Client: My target is a carrier domain-containing protein. The site is a largely helical surface with adjoining loops, mixing hydrophobic and acidic side chains.

The target sequence is: MTPKPVRAAPPLKENGTPMPTRTREQLDLLLRTVVSDVIGTEPEELHGGTSLVEDFGIDSLELMEIGSRLESALGLRIQVGDLTAAETLGEAVDLLVTRLAEPR

The starting design, a 79-residue minibinder, is: SNNLSESTKRFFREKFKGNPEVLPQMLKDTALRRLKKAGKLSKKEAERIVNDVVEVYSEVFPEMREVFERVGKEVLAEQ

Here is the predicted structure of the unmutated complex.
């Protein structure tokens, strides 16, 4: 397994306060951790090509819980609808990256 | 599990606003799936799992609590 490169320090907001930012790698780890905890699997069973619907038959309660945990961790910049729009976990991570790059 | 965000609750309320009659079966399917995944359970453990599902559904759709509680009891009776 190839370790991912260390990236530069996150940019600062205009008032000098560091913006809370996460790399795609950190968001992927967060998503896989939350998903695995909710559905009761190991994070290693989850990959970029994994479909929660097709591969795990995720139910509505699990989707609600995943969405709520991600909102708690990342703020209101993400919504459960973003998770339902993605067919795979990799697509879900890409949507999270996009949402967190947007201004509030 | 009972700590749902207001944004998540609103999303599901809007999603099922025009089709609430599917919710009791969705609850049943969810509860049955969770019991199956847990495997061998004592009666107390099964009740906890099902009651947690009922509580989450009732938090999101409080007007249907009585129906959801009935479905939960039916699921447990089938165990």

Consultant: Every structure, gain and loss described here is a computational estimate, not a measurement.

Client: What does S1->E/N3->D/S7->T do to the binder?

Consultant: In the opening loop, S1 has no steady partner and N3 grazes target S68; in helix 1, S7 hydrogen-bonds to target E71. Predicted binding is reduced. No reliable pose emerges, and no single mutation can be blamed.

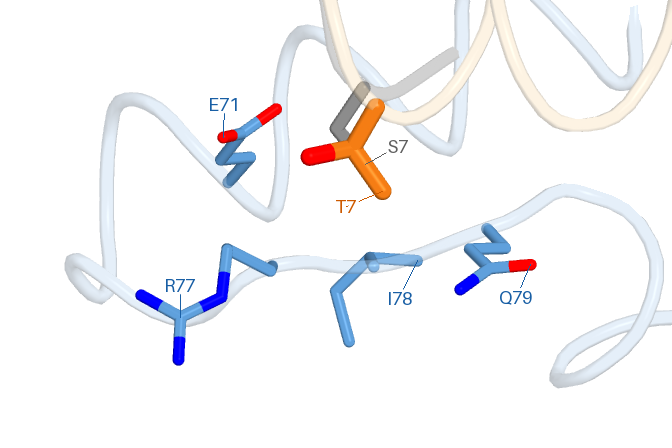
S7->T near target E71, R77, I78 and Q79, with the old side chain gray, the new one orange and target residues blue. Each close-up shows one of several predicted models, with close polar atoms joined by dashes; some don't hold up in repeat predictions, and the text doesn't count them.

Client: And L4->S?

Consultant: Loop residue L4 rests against target M64. This is a large predicted loss. The binder's placement becomes uncertain, perhaps because serine cannot replace that hydrophobic contact.

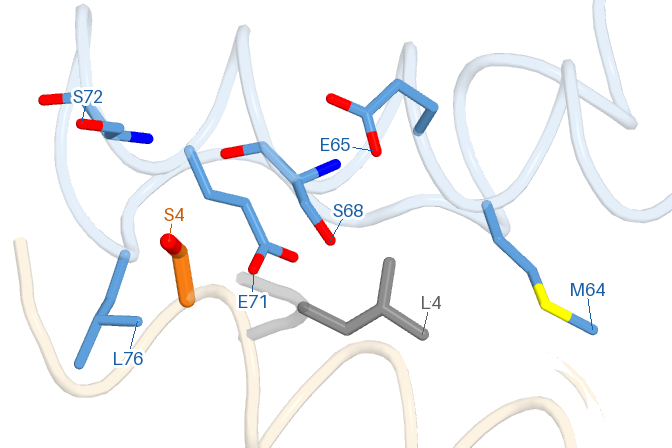
L4->S, overlaid on the earlier pose, near target M64, E65 and S68.

Client: What about T8->I?

Consultant: T8, in helix 1, touches target M64 and V80 and hydrogen-bonds to S68. The mutation is predicted to impair binding. No clear pose results; the missing hydroxyl or added bulk could be responsible.

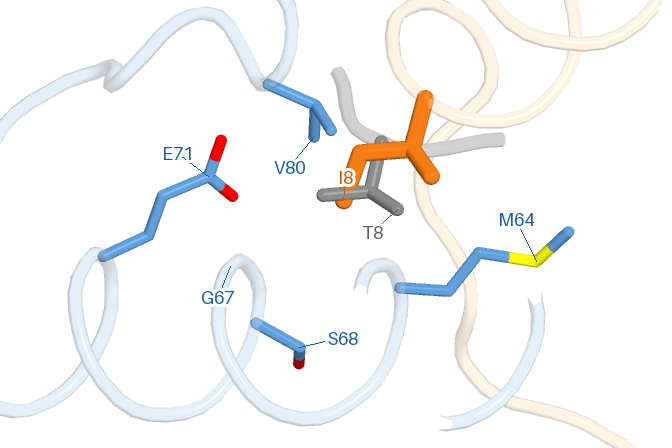
T8->I near target M64, S68 and V80.

Client: How does N3->H/T8->H/M26->H fare?

Consultant: N3 grazes target S68, T8 contacts target M64, S68 and V80, and M26 in helix 2 brushes target S60. The design is much less likely to bind, by the model. Its contacts are unresolved, though histidine might crowd position 8.

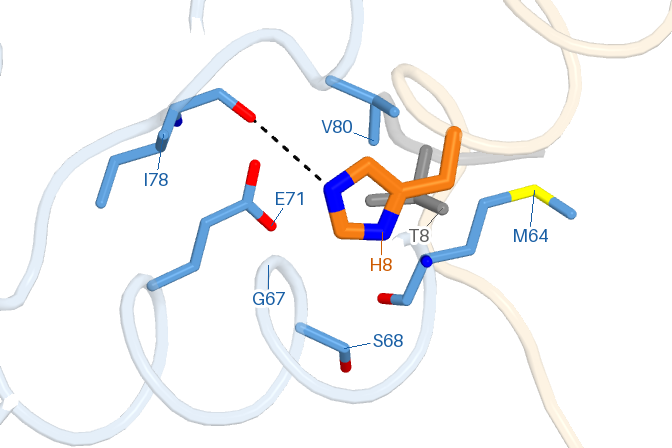
T8->H near target M64, G67 and S68.

Client: And S5->N?

Consultant: Loop residue S5 hydrogen-bonds to target E71 and, through its backbone, to target S68. Predicted binding is sharply reduced. There is no dependable pose; the longer asparagine may not fit that bonding geometry.

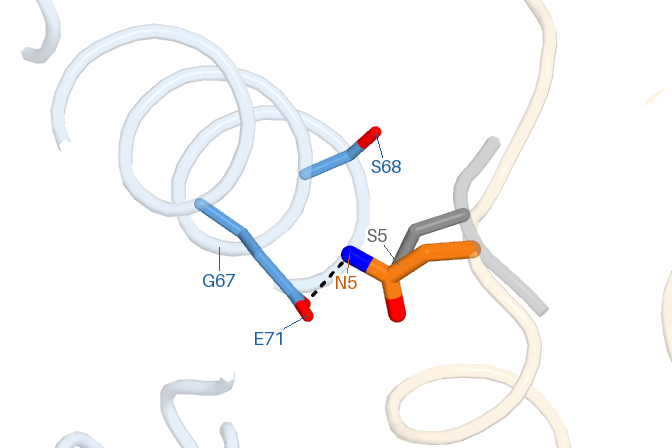
S5->N near target G67, S68 and E71.

Client: What happens with L4->I/T30->M/Y57->N?

Consultant: L4 touches target M64, T30 in helix 2 lies against target D59 and L61, and Y57 in helix 3 hydrogen-bonds to target S60. The combination is expected to reduce affinity greatly. Without a settled pose, the contacts cannot say why.

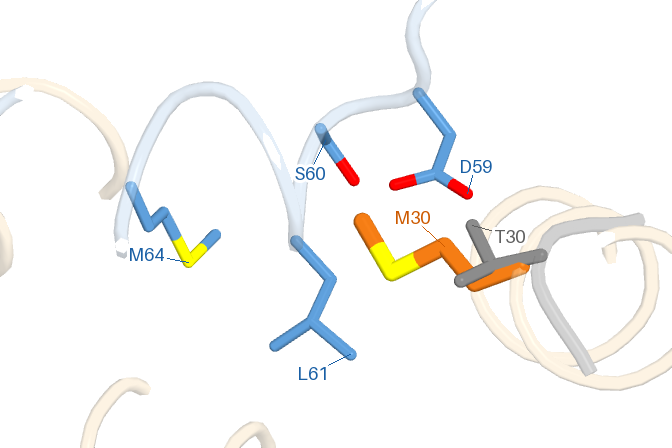
T30->M, overlaid on the earlier pose, near target D59, S60 and L61.

Client: And L4->K?

Consultant: This replaces the leucine against target M64, for a large predicted loss. No trustworthy pose remains. Like serine, lysine is plausibly too polar a partner for methionine, despite the acidic residues nearby.

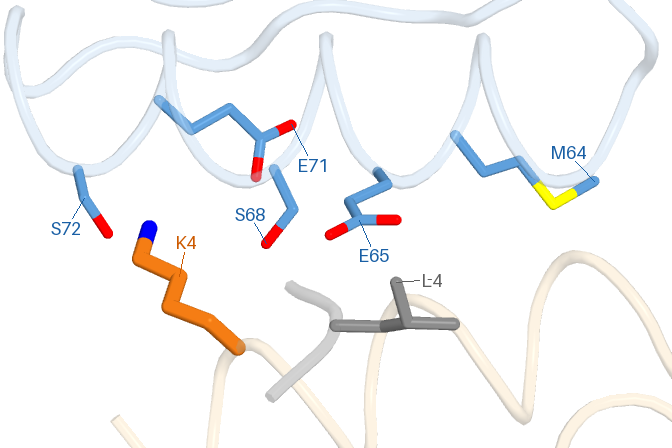
L4->K near target M64, E65 and E71.

Client: What about Y57->F?

Consultant: Binder Y57 hydrogen-bonds to target S60. Predicted binding is greatly improved, making this the running best. F57 sits against target L61 and the pose shifts: binder T8 gains a hydrogen bond to target E65 and packing with E65 and S68. Binder L4 leaves target M64, and binder S5 loses its bonds to target S68 and E71. Removing the hydroxyl may let the whole binder settle differently.

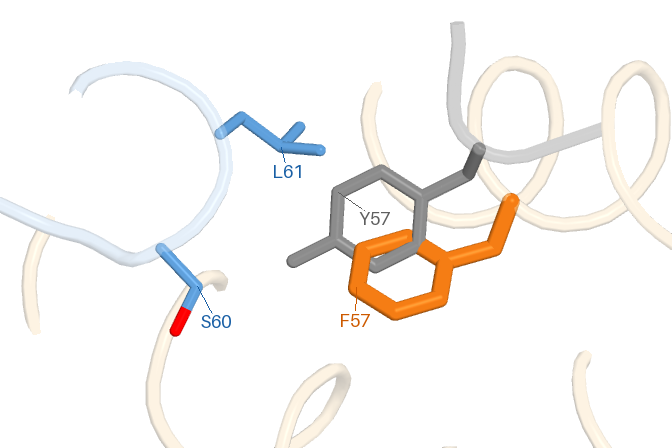
Y57->F near target S60 and L61.

Client: From there, what does F11->R/R33->Y/V56->N do?

Consultant: F11 in helix 1 covers target M64, G67, S68, E71 and V80. R33 in helix 2 touches target G57 and D59 and bonds to the I58 backbone, while V56 in helix 3 meets target L61. The set is predicted to impair binding severely. No pose is well defined; making two hydrophobic contacts polar is a possible cause.

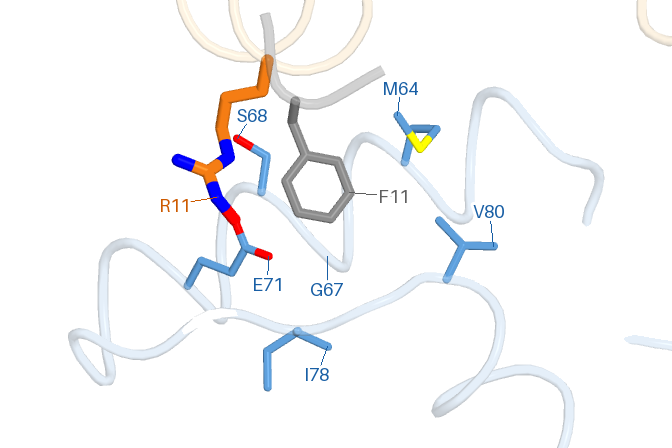
F11->R near target M64, E71 and V80.

Client: And K37->T?

Consultant: K37, in helix 2, hydrogen-bonds to the backbone of target F56 and G57 and forms a salt bridge with target E62. The predicted loss is large. New contacts are uncertain, but uncharged threonine is probably too short to reach those partners.

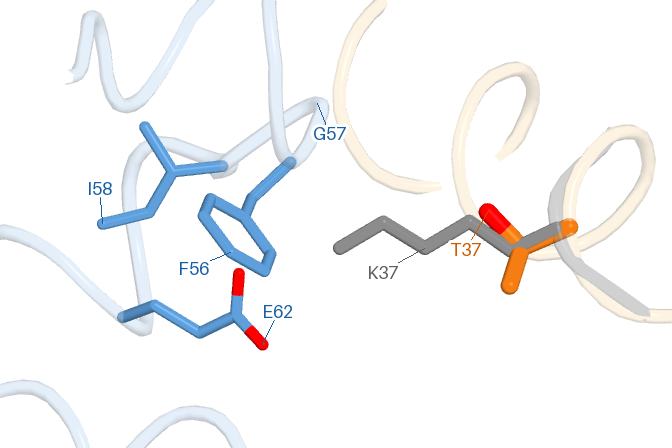
K37->T, overlaid on the earlier pose, near target F56, G57 and E62.

Client: How about F11->W/A31->V/K37->R?

Consultant: F11 spans the target patch around M64 and V80, A31 in helix 2 has no steady partner, and K37 holds target F56, G57 and E62. Predicted binding is reduced. W11 keeps only target M64 and V80, and V31 stays out of contact. R37 bonds to the target G57 backbone and pairs with D59 and E62, but loses F56; binder L4 gains target L61. The added contacts may not offset a poorer fit at 11 or 37.

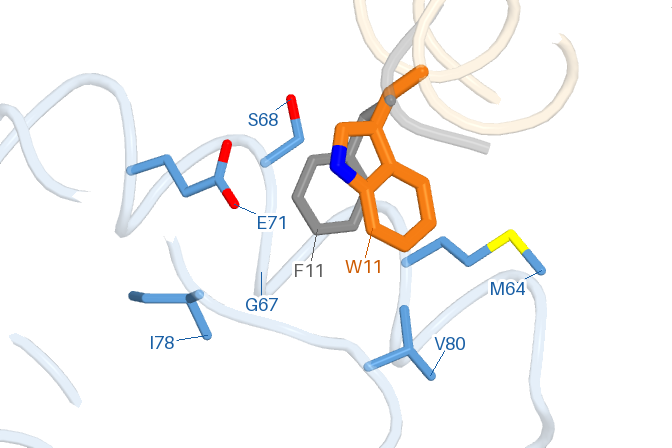
F11->W near target M64, S68 and V80.

Client: And M26->H alone?

Consultant: M26 only brushes target S60. The mutation is expected to reduce affinity sharply, and leaves no clear pose. So faint a contact does not explain this; the binder's own packing might suffer.

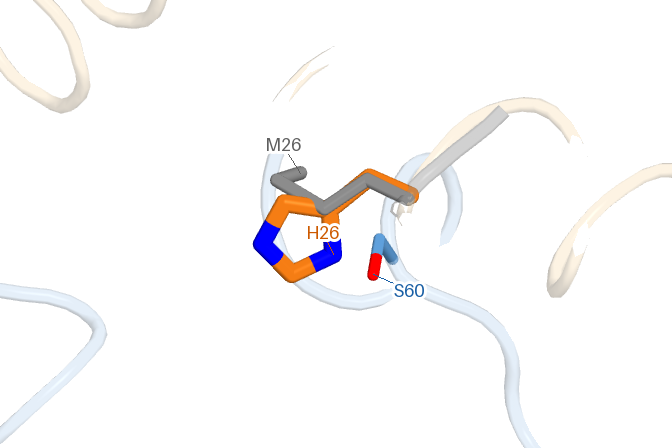
M26->H, overlaid on the earlier pose, near target S60.

Client: What does R33->I do?

Consultant: R33 lies against target G57 and D59 and bonds to the I58 backbone. This is a predicted gain and becomes the running best. I33 touches just target D59, while binder K15 gains a salt bridge to target E71 and a bond to the target I78 backbone. The benefit may therefore be indirect.

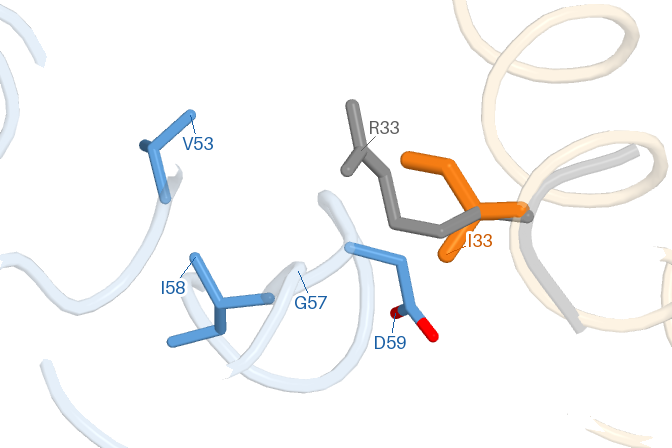
R33->I near target G57, I58 and D59.

Client: And T8->G/V22->I/F57->Y?

Consultant: T8 touches target M64 and hydrogen-bonds to E65 and S68, V22 in helix 2 has no steady partner, and F57 meets target L61. The design is more likely to bind, by the model, so all three mutations enter the running best. G8 bonds through its backbone to target S68, I22 stays out of contact, and Y57 bonds to target S60 while touching L61. Binder L4 gains target M64 and E65, and the binder S5 backbone bonds to E65. Glycine may let the loop approach, though this design alone cannot assign credit.

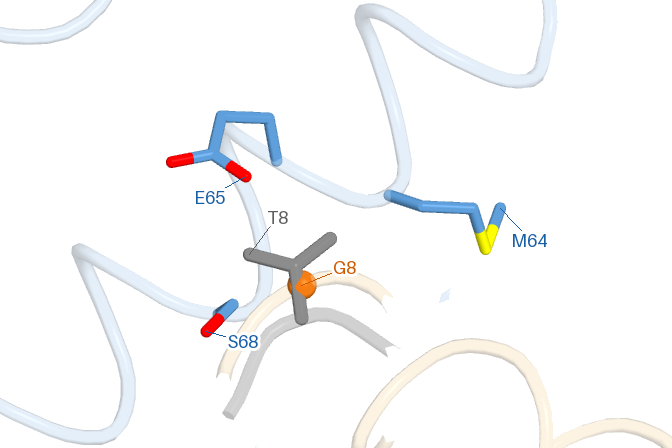
T8->G near target M64, E65 and S68.

Client: What about S5->V?

Consultant: S5 now bonds to target E65 through both backbone and side chain. Predicted binding falls steeply. V5 merely grazes target S68. Binder R10 gains a salt bridge to target E71, while binder K15 loses its bonds to target E71 and I78 and its proximity to like-charged R77. Serine's small polar side chain probably helps anchor the loop.

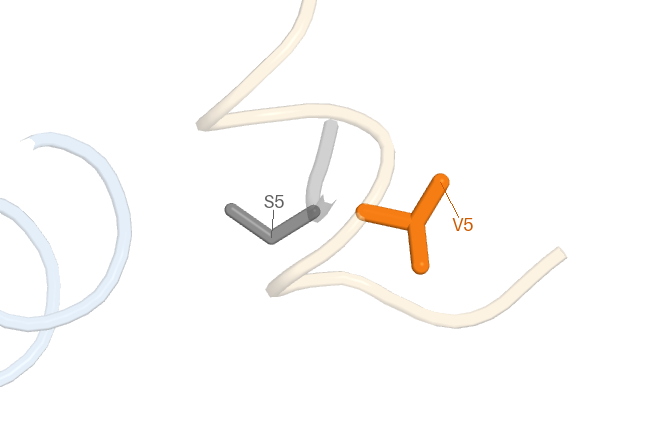
S5->V, with the old binder overlaid on the new pose and no target residue close enough to draw.

Client: And G8->T?

Consultant: G8 makes a backbone hydrogen bond to target S68. Restoring threonine is predicted to impair binding. T8 regains target M64, E65 and S68, but binder L4 loses M64 and E65, and binder S5 loses its backbone bond to E65. This isolates position 8 and suggests that room for the loop outweighs threonine's own contacts.

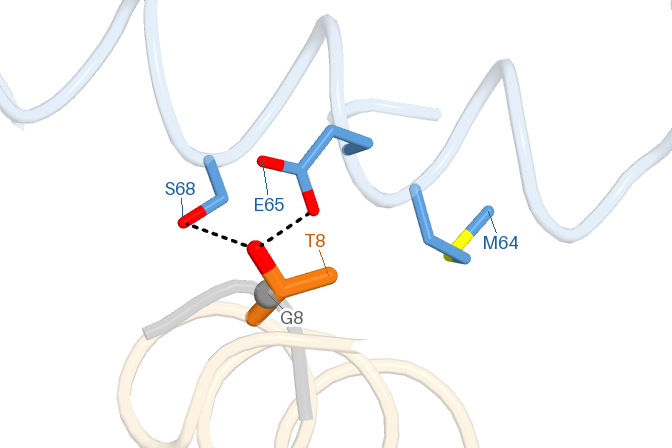
G8->T near target M64, E65 and S68.

Client: How does M26->H/T30->F/K37->N fare?

Consultant: M26 brushes target S60, T30 bonds to target S60 and touches D59 and L61, and K37 bonds to the target F56 and G57 backbone. The result is a large predicted loss, with no reliable pose. M26->H may suffice, given its earlier effect, though bulk at 30 or shorter reach at 37 could contribute.

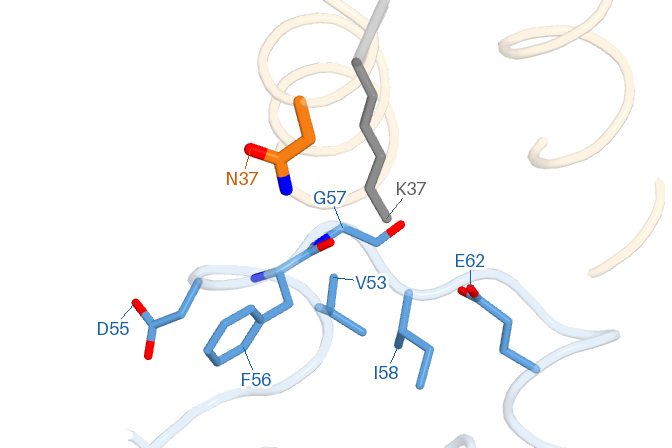
K37->N near target F56, G57 and E62.

Client: Which design is best overall?

Consultant: The one differing from the start by T8->G/V22->I/R33->I, with position 57 back to tyrosine. Its predicted binding is greatly improved over the start, and its modelled interface is well defined.

Its sequence is: SNNLSESGKRFFREKFKGNPEILPQMLKDTALIRLKKAGKLSKKEAERIVNDVVEVYSEVFPEMREVFERVGKEVLAEQ

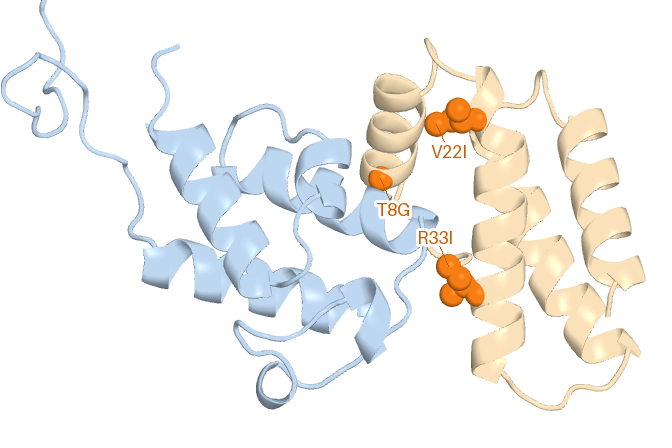
The whole final complex, with the target pale blue, the binder pale orange and side chains that differ from the start as orange spheres.

Client: So what does this target want from a binder?

Consultant: The predictions favor hydrophobic cover over target L61, M64 and V80, supplied by binder L4, F11, F12, F16 and V56, plus an aromatic ring at 57. Phenylalanine is preferred there in the starting context, while the best design has tyrosine. They also favor serine at 5 and glycine at 8, hydrogen-bonding to target E65 and S68.

Around target D59, the favored design has binder T30, isoleucine rather than arginine at 33, and a salt bridge from R34. Binder K37 reaches the target F56 and G57 backbone, and binder K15 pairs with target E71. The predictions disfavor polar residues at 4, asparagine or valine at 5, bulk at 8, histidine at 26 and a short side chain at 37.